Reading an antibody interface with a DUF6894 protein

The binder, an antibody Fv, covers a stretch of loop and the neighbouring strand and helix on a DUF6894 domain-containing protein from Methylobacterium. This surface mixes hydrophobic side chains with charged ones and exposed backbone.

Target: MPRYFFDTNDGLDFRDHIGCEFRDQAALRRGALKAITGLLAAGSEKCDSYSVVLQVRDEQDETIFVIRSVCQIDIQDKF

Starting Fv: VH: QVQLKQSGPGLVQPSQSLSITCTVSGFIRPAYEIHWVRQSPGKGLEWLGVISWTDTTSYNTPFTSRLSINKDNSKSQVFFKMNSLQSNDTAIYYCARLIEGETDDGGYWGQGTLVTVSA VL: DILLTQSPVILSVSPGERVSFSCRASQSVKKEFHWYQQRTNGSPRLLIKYVSQSVDGIPSRFSGSGSGTDFTLSINSVESEDIADYYCQQIYTQQYTFGAGTKLELK

In silico complex, binder last:
């Protein structure tokens, strides 16, 4: 199966040297979406505004697609 | 600040298993990896393996049959287990958050665990 | 695996002298290359990342240079606190490797 790498940046860059194998592009898309939503949840636990970019790269160092995401929590009162 | 604290036994009998726990604390981004490296007089610094924030693992080729790395994110703990230890596995074992990007804030090492495999 | 060859094995210098550490890779590691310091009884400490980039908390007397297969760490004026072992590391491949180290000692 082809191997893909999930590089991320949330103000600090992370280059994925391990990668994961995905059987097709649909599996790759689902895997990337699951990964970035996990990052948003973890990053947003202690921060009202959290942004992260996830870049999917192949074994030839070519970018396949990029996911850009933001979570913003607006507190309406002094909670 | 980021801290990696190791715990586990230092004296192991031949053919036994080694287990070390690395507890990570401090200001760490969600996307990080924990690597394991050992240091011995004969082989110097030797990379053993890694576990990623996606739970994906990779092991140095000679160790793939006897090494497993697992983690518990709720406790911020990473577990290192190596089976079938022999005398040449005597070394200081480290967990480390290595640098994984140009703007990354990695480069933190645990205090090391001296593991002695008795005769 | 990518072999990293460090030379010399031991460097003996006087305080205030300039010193250079050499590391050669068996194949190109591009810029995926770091330097570490290890004092007696200490864990490795990152000195220089990505060939030449500074690391917070590291004195400016440390610098790195090189590309591809040939890399150099320099201390432009050695201080007594710099007595340690120095290791190079590549992370270009997933099978990370380290050099065997160079020991820095005072004359």

All structures and binding effects here come from computer prediction, not from experiment. Binder residues are marked VH or VL and numbered sequentially along each chain; unmarked residues are the target's. Each step is compared with the reference, the best design so far.

1. Q: VH Arg29 hydrogen-bonds to the backbone of Leu12 and Asp13 and rests against Leu12 and Phe14. Is predicted binding increased, decreased or unchanged by VH R29L? A: Greatly decreased. No reliable pose emerges, probably because leucine's side chain cannot supply those hydrogen bonds.

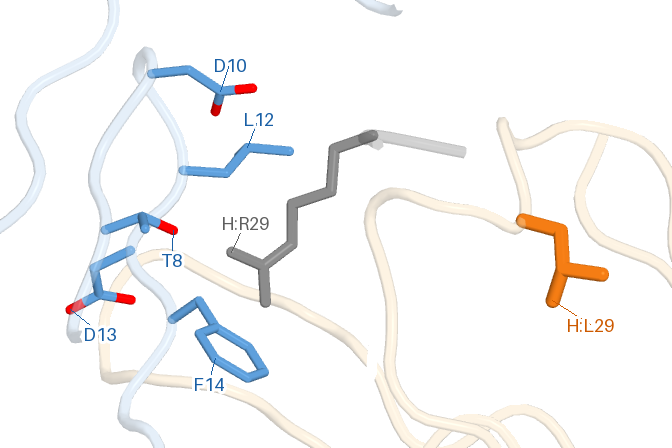
VH R29L overlaid on the reference pose near Leu12, Asp13 and Phe14, with the old side chain gray, the new one orange and target residues blue. The close-ups each come from a single predicted structure, whose polar contacts are dashed; the text follows the consensus of the predictions, so the two can differ.

2. Q: VH Glu33 touches Phe14 near Asp16, VH Gly101 grazes Asp13, and VL Tyr92 grazes His17. Is predicted binding preserved with VH E33D/G101R and VL Y92W? A: No, it is sharply reduced. The complex is too uncertain to show contacts, and no single replacement can be blamed.

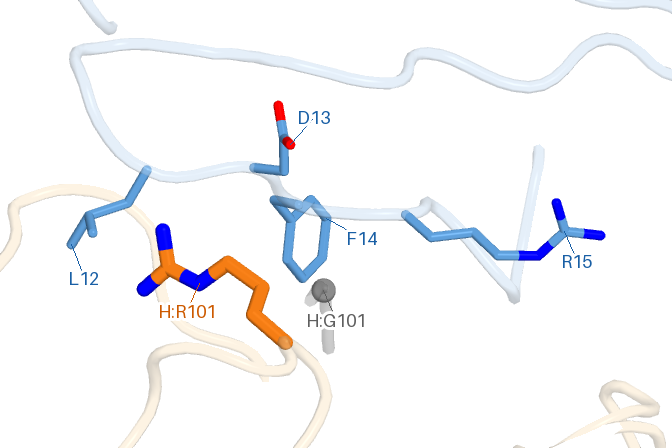
VH G101R beside Asp13, Phe14 and Arg15.

3. Q: Assume VH G101H alone is introduced, at the glycine that skims Asp13. Is binding predicted to drop? A: Yes, steeply, with no dependable pose. This loop position may need glycine's small size or flexibility, which would also fit step 2.

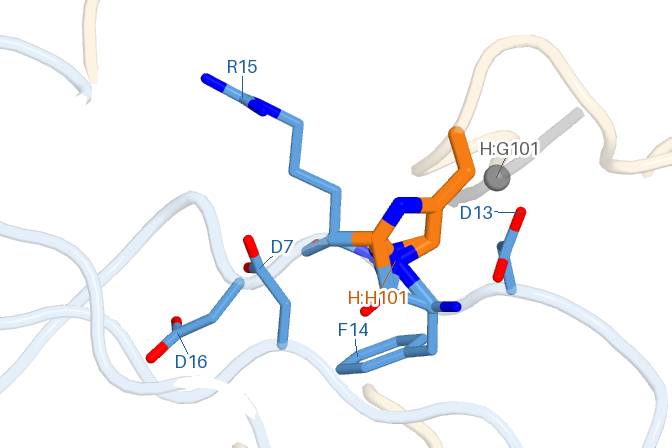
VH G101H beside Asp13, Arg15 and Asp16.

4. Q: VH Ser58 brushes Ile18, VH Thr103 hydrogen-bonds to Asp13, and the VL Ile91 backbone bonds to His17. How would you classify the predicted effect of VH S58M/T103D with VL I91L? A: About unchanged, so the reference stays. VH Met58 packs against Ile18, but VL Leu91 loses the bond. VH Asp103 still bonds to the Asp13 backbone while bringing like charges together. Gains and losses may cancel.

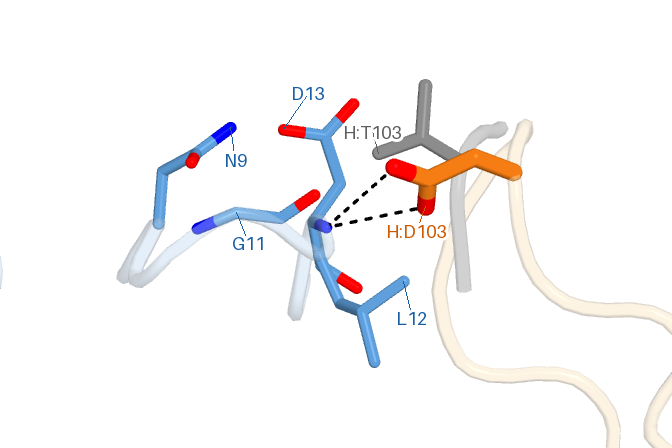
VH T103D beside Leu12 and Asp13.

5. Q: Is predicted binding preserved with VH R29M, which replaces the arginine bonded to the Leu12 and Asp13 backbone? A: No, it falls a long way, and the pose becomes uncertain. A long, flexible side chain seems insufficient without a polar, charged tip.

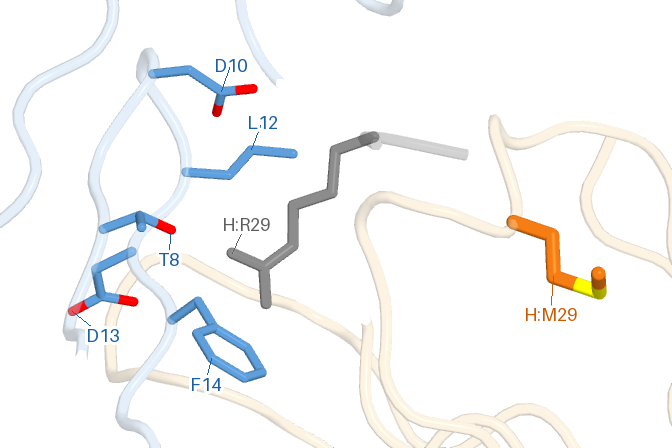
VH R29M overlaid on the reference pose near Leu12, Asp13 and Phe14.

6. Q: VH Ser52 grazes Ile18, VH Thr56 touches Ile18 and Cys20, and VH Thr103 bonds to Asp13. Assuming VH S52T/T56V/T103G, is binding predicted to drop? A: No, it stays roughly level, and the reference stands. VH Thr52 meets Ile18, VH Val56 keeps only Cys20, and VH Gly103 gives up the Asp13 bonds. New bonds from VH Arg29 to Thr8 and VL Glu32 to His17 may compensate.

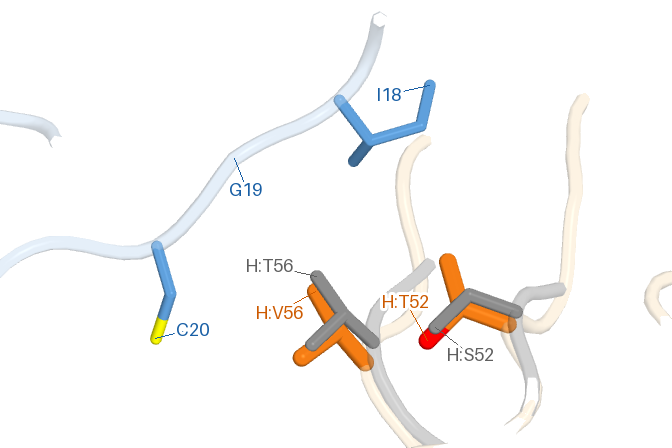
VH S52T/T56V beside Ile18, Gly19 and Cys20.

7. Q: VH Arg29 holds the Leu12 and Asp13 backbone, VH Pro30 touches Ala42, and the VH Asp104 backbone bonds to Asp13. Does VH R29I/P30W/D104N increase, decrease or leave unchanged predicted binding? A: It decreases it greatly, leaving no trustworthy pose. Losing the arginine could suffice, given steps 1 and 5, so the other replacements cannot be judged.

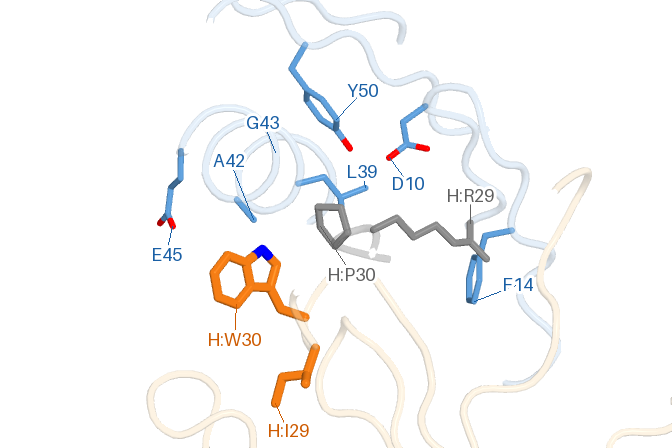
VH R29I/P30W overlaid on the reference pose near Phe14, Leu39 and Ala42.

8. Q: VH Thr103 bonds to both the side chain and backbone of Asp13. Is predicted binding preserved with VH T103Q? A: Preserved and improved; this becomes the reference. VH Gln103 loses the bond to the Asp13 side chain but keeps its backbone bonding and packs against Leu12 and Asp13. That packing may outweigh small losses elsewhere.

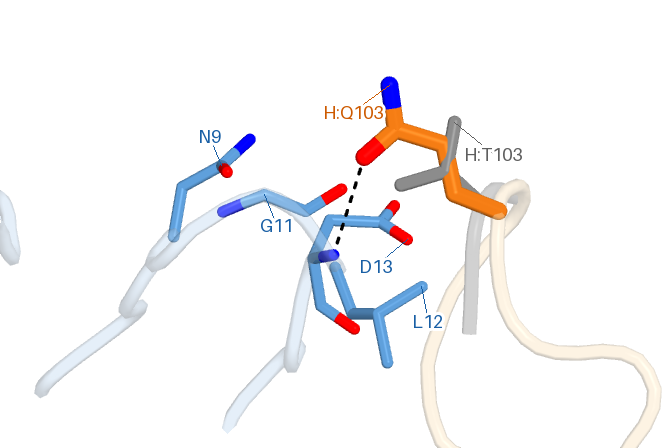
VH T103Q beside Leu12 and Asp13.

9. Q: VH Glu33 lies against Phe14, close to the acidic Asp16. If VH E33N is introduced, is binding predicted to drop? A: No, it is predicted to rise, and the replacement is kept. VH Asn33 still touches Phe14, and removing the negative charge probably relieves repulsion from Asp16.

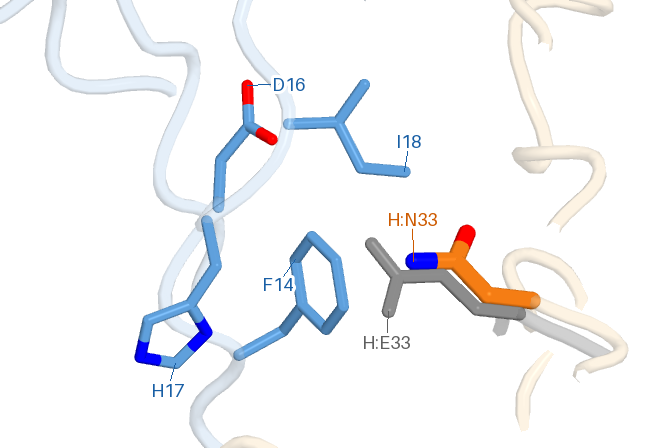
VH E33N beside Phe14, Asp16 and His17.

10. Q: VH Asp105 rests against Leu12. Classify the predicted effect of VH D105N on binding. A: Increased, giving a new reference. VH Asn105 has no stable target contact, but VH Gln103 regains contacts with Leu12 and Asp13, so the benefit may be indirect.

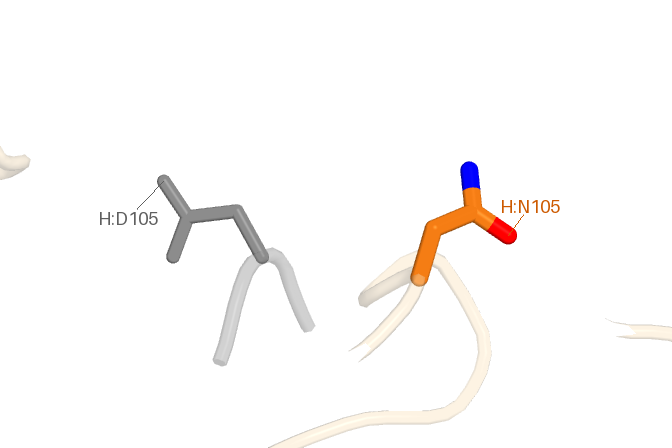
VH D105N, with the earlier binder overlaid on the new pose and no target residue near enough to draw.

11. Q: VH Arg29 still bonds to the Leu12 and Asp13 backbone and touches Phe14. Is predicted binding preserved with VH R29W? A: No, it is greatly reduced. VH Trp29 merely lies against Asp10, suggesting that aromatic bulk cannot stand in for arginine's hydrogen bonds.

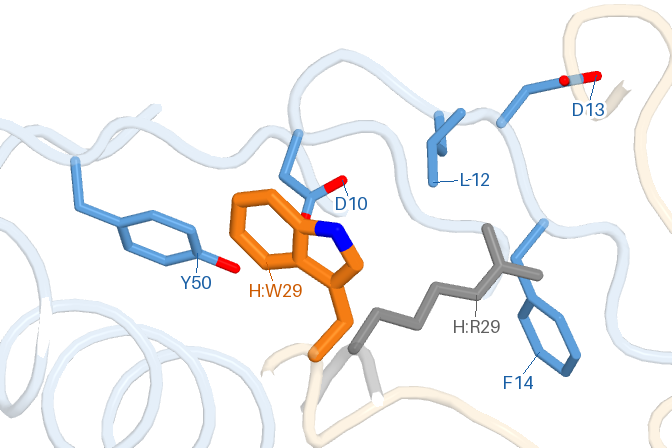
VH R29W near Asp10, Leu12 and Phe14.

12. Q: VH Asp104 now only grazes Asp13. With VH D104E, is binding predicted to drop? A: No, it stays about level, and the reference is retained. VH Glu104 is just as marginal, so the extra length probably matters little.

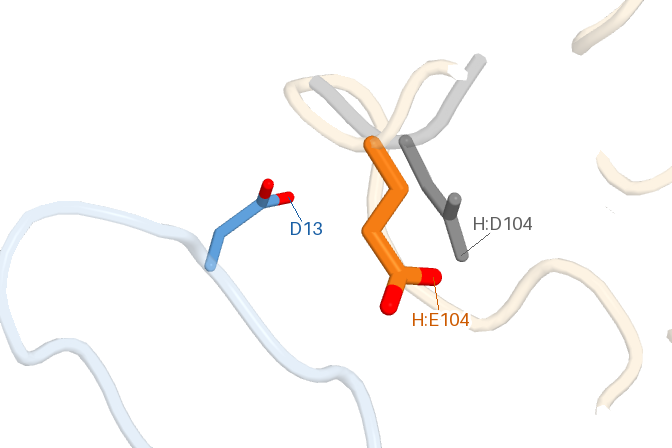
VH D104E beside Asp13.

13. Q: VH Gln103 contacts Leu12 and Asp13, VL Gln95 has no lasting target contact, and VL Tyr96 packs against His17. Classify the predicted effect of VH Q103T with VL Q95R/Y96F. A: Increased, and all three carry forward. VH Thr103 restores the bond to the Asp13 side chain, VL Phe96 keeps His17, and VL Arg95 makes no steady contact. VH Arg29 trades its earlier backbone bonds for contacts with Asp10, including a salt bridge. These polar contacts may help, but the credit cannot be divided.

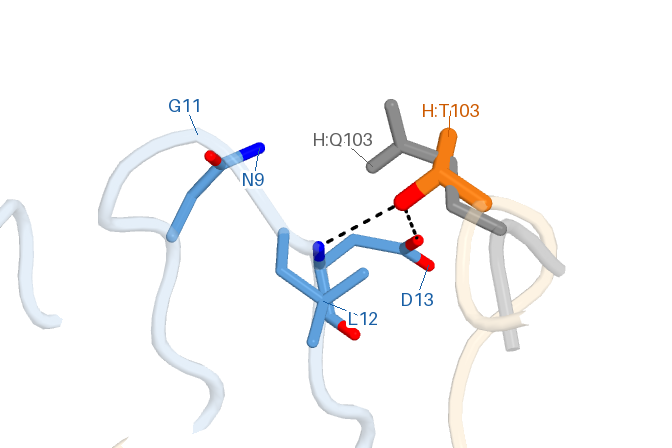
VH Q103T beside Leu12 and Asp13.

14. Q: VH Arg29 now pairs with Asp10 and touches Leu12. Is predicted binding preserved with VH R29K? A: No, it is reduced. VH Lys29 touches Leu12 and bonds to its backbone but loses Asp10. Positive charge seems to go only part way without arginine's broad, hydrogen-bonding tip.

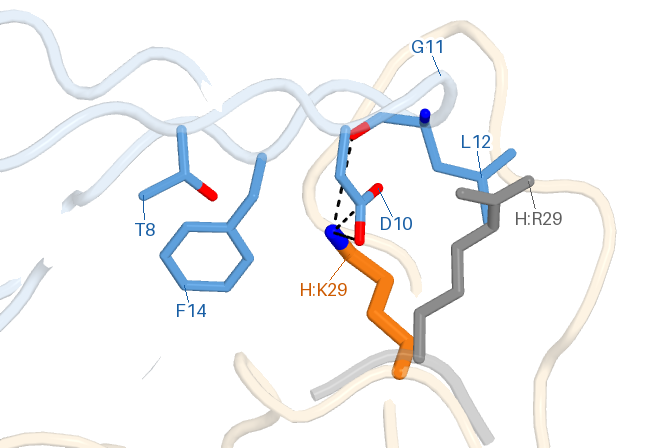
VH R29K near Asp10, Leu12 and Phe14.

15. Q: VH Asn105 has no stable target contact. Assuming VH N105D, is binding predicted to drop? A: No, it rises, and this becomes the reference. VH Asp105 touches Leu12 again, while VH Arg29 bonds to the Leu12 backbone and VH Glu100 to His17. The opposite replacement helped in step 10, so the preference appears to depend on the surrounding residues.

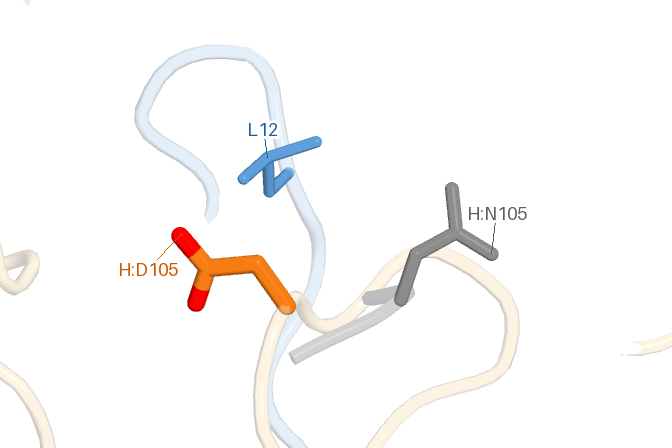
VH N105D beside Leu12, with the earlier binder overlaid on the new pose.

16. Q: VH Thr103 touches Leu12 and bonds to the side chain and backbone of Asp13. Is predicted binding increased, decreased or unchanged by VH T103Q in this reference? A: Decreased. VH Gln103 bonds to Asp13 only through its own backbone. The packing seen in step 8 is absent, which may explain the different result.

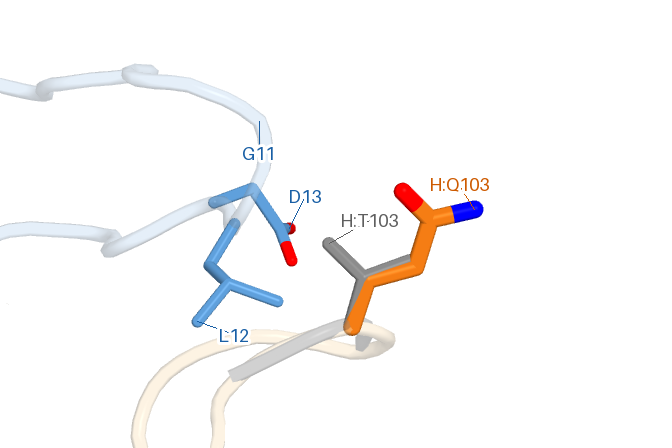
VH T103Q beside Gly11, Leu12 and Asp13.

The best design is the one from step 15. It differs from the start by VH E33N and VL Q95R/Y96F, and is predicted to bind far better, with a confidently modelled interface.

Final Fv: VH: QVQLKQSGPGLVQPSQSLSITCTVSGFIRPAYNIHWVRQSPGKGLEWLGVISWTDTTSYNTPFTSRLSINKDNSKSQVFFKMNSLQSNDTAIYYCARLIEGETDDGGYWGQGTLVTVSA VL: DILLTQSPVILSVSPGERVSFSCRASQSVKKEFHWYQQRTNGSPRLLIKYVSQSVDGIPSRFSGSGSGTDFTLSINSVESEDIADYYCQQIYTQRFTFGAGTKLELK

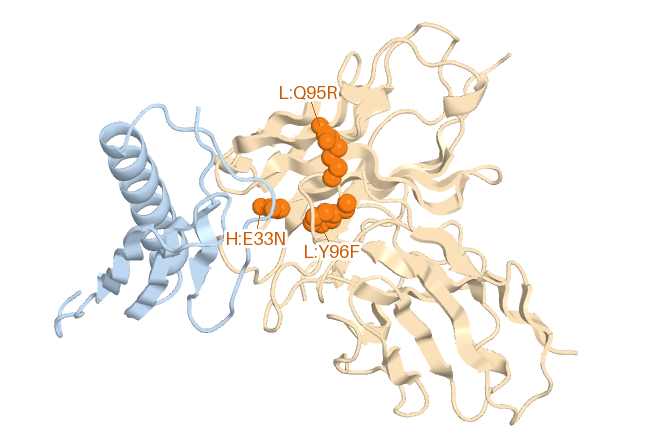
The final complex, with the target pale blue, the binder pale orange and side chains that differ from the start as orange spheres.

The predictions favor a binder that hydrogen-bonds along the target loop. Arginine at VH 29 reaches Asp10 and the Leu12 and Asp13 backbone. VH Glu100 bonds to Arg15 and His17, the VH Glu102 backbone and VH Thr103 hold Asp13, and VL Glu32 pairs with Arg15. Hydrophobic contact comes from VH Trp53 on Phe14, Ala35 and Leu39, VH Pro30 on the helix, and VL Phe96 on His17, though none of these is tested alone.

They also favor neutral asparagine at VH 33 and glycine at VH 101. Threonine at VH 103 and aspartate at VH 105 suit the final design, but both choices depend on context. The changes they argue against are replacing VH Arg29, especially with a hydrophobic residue, adding bulk at VH 101, and putting negative charge at VH 33 beside Asp16.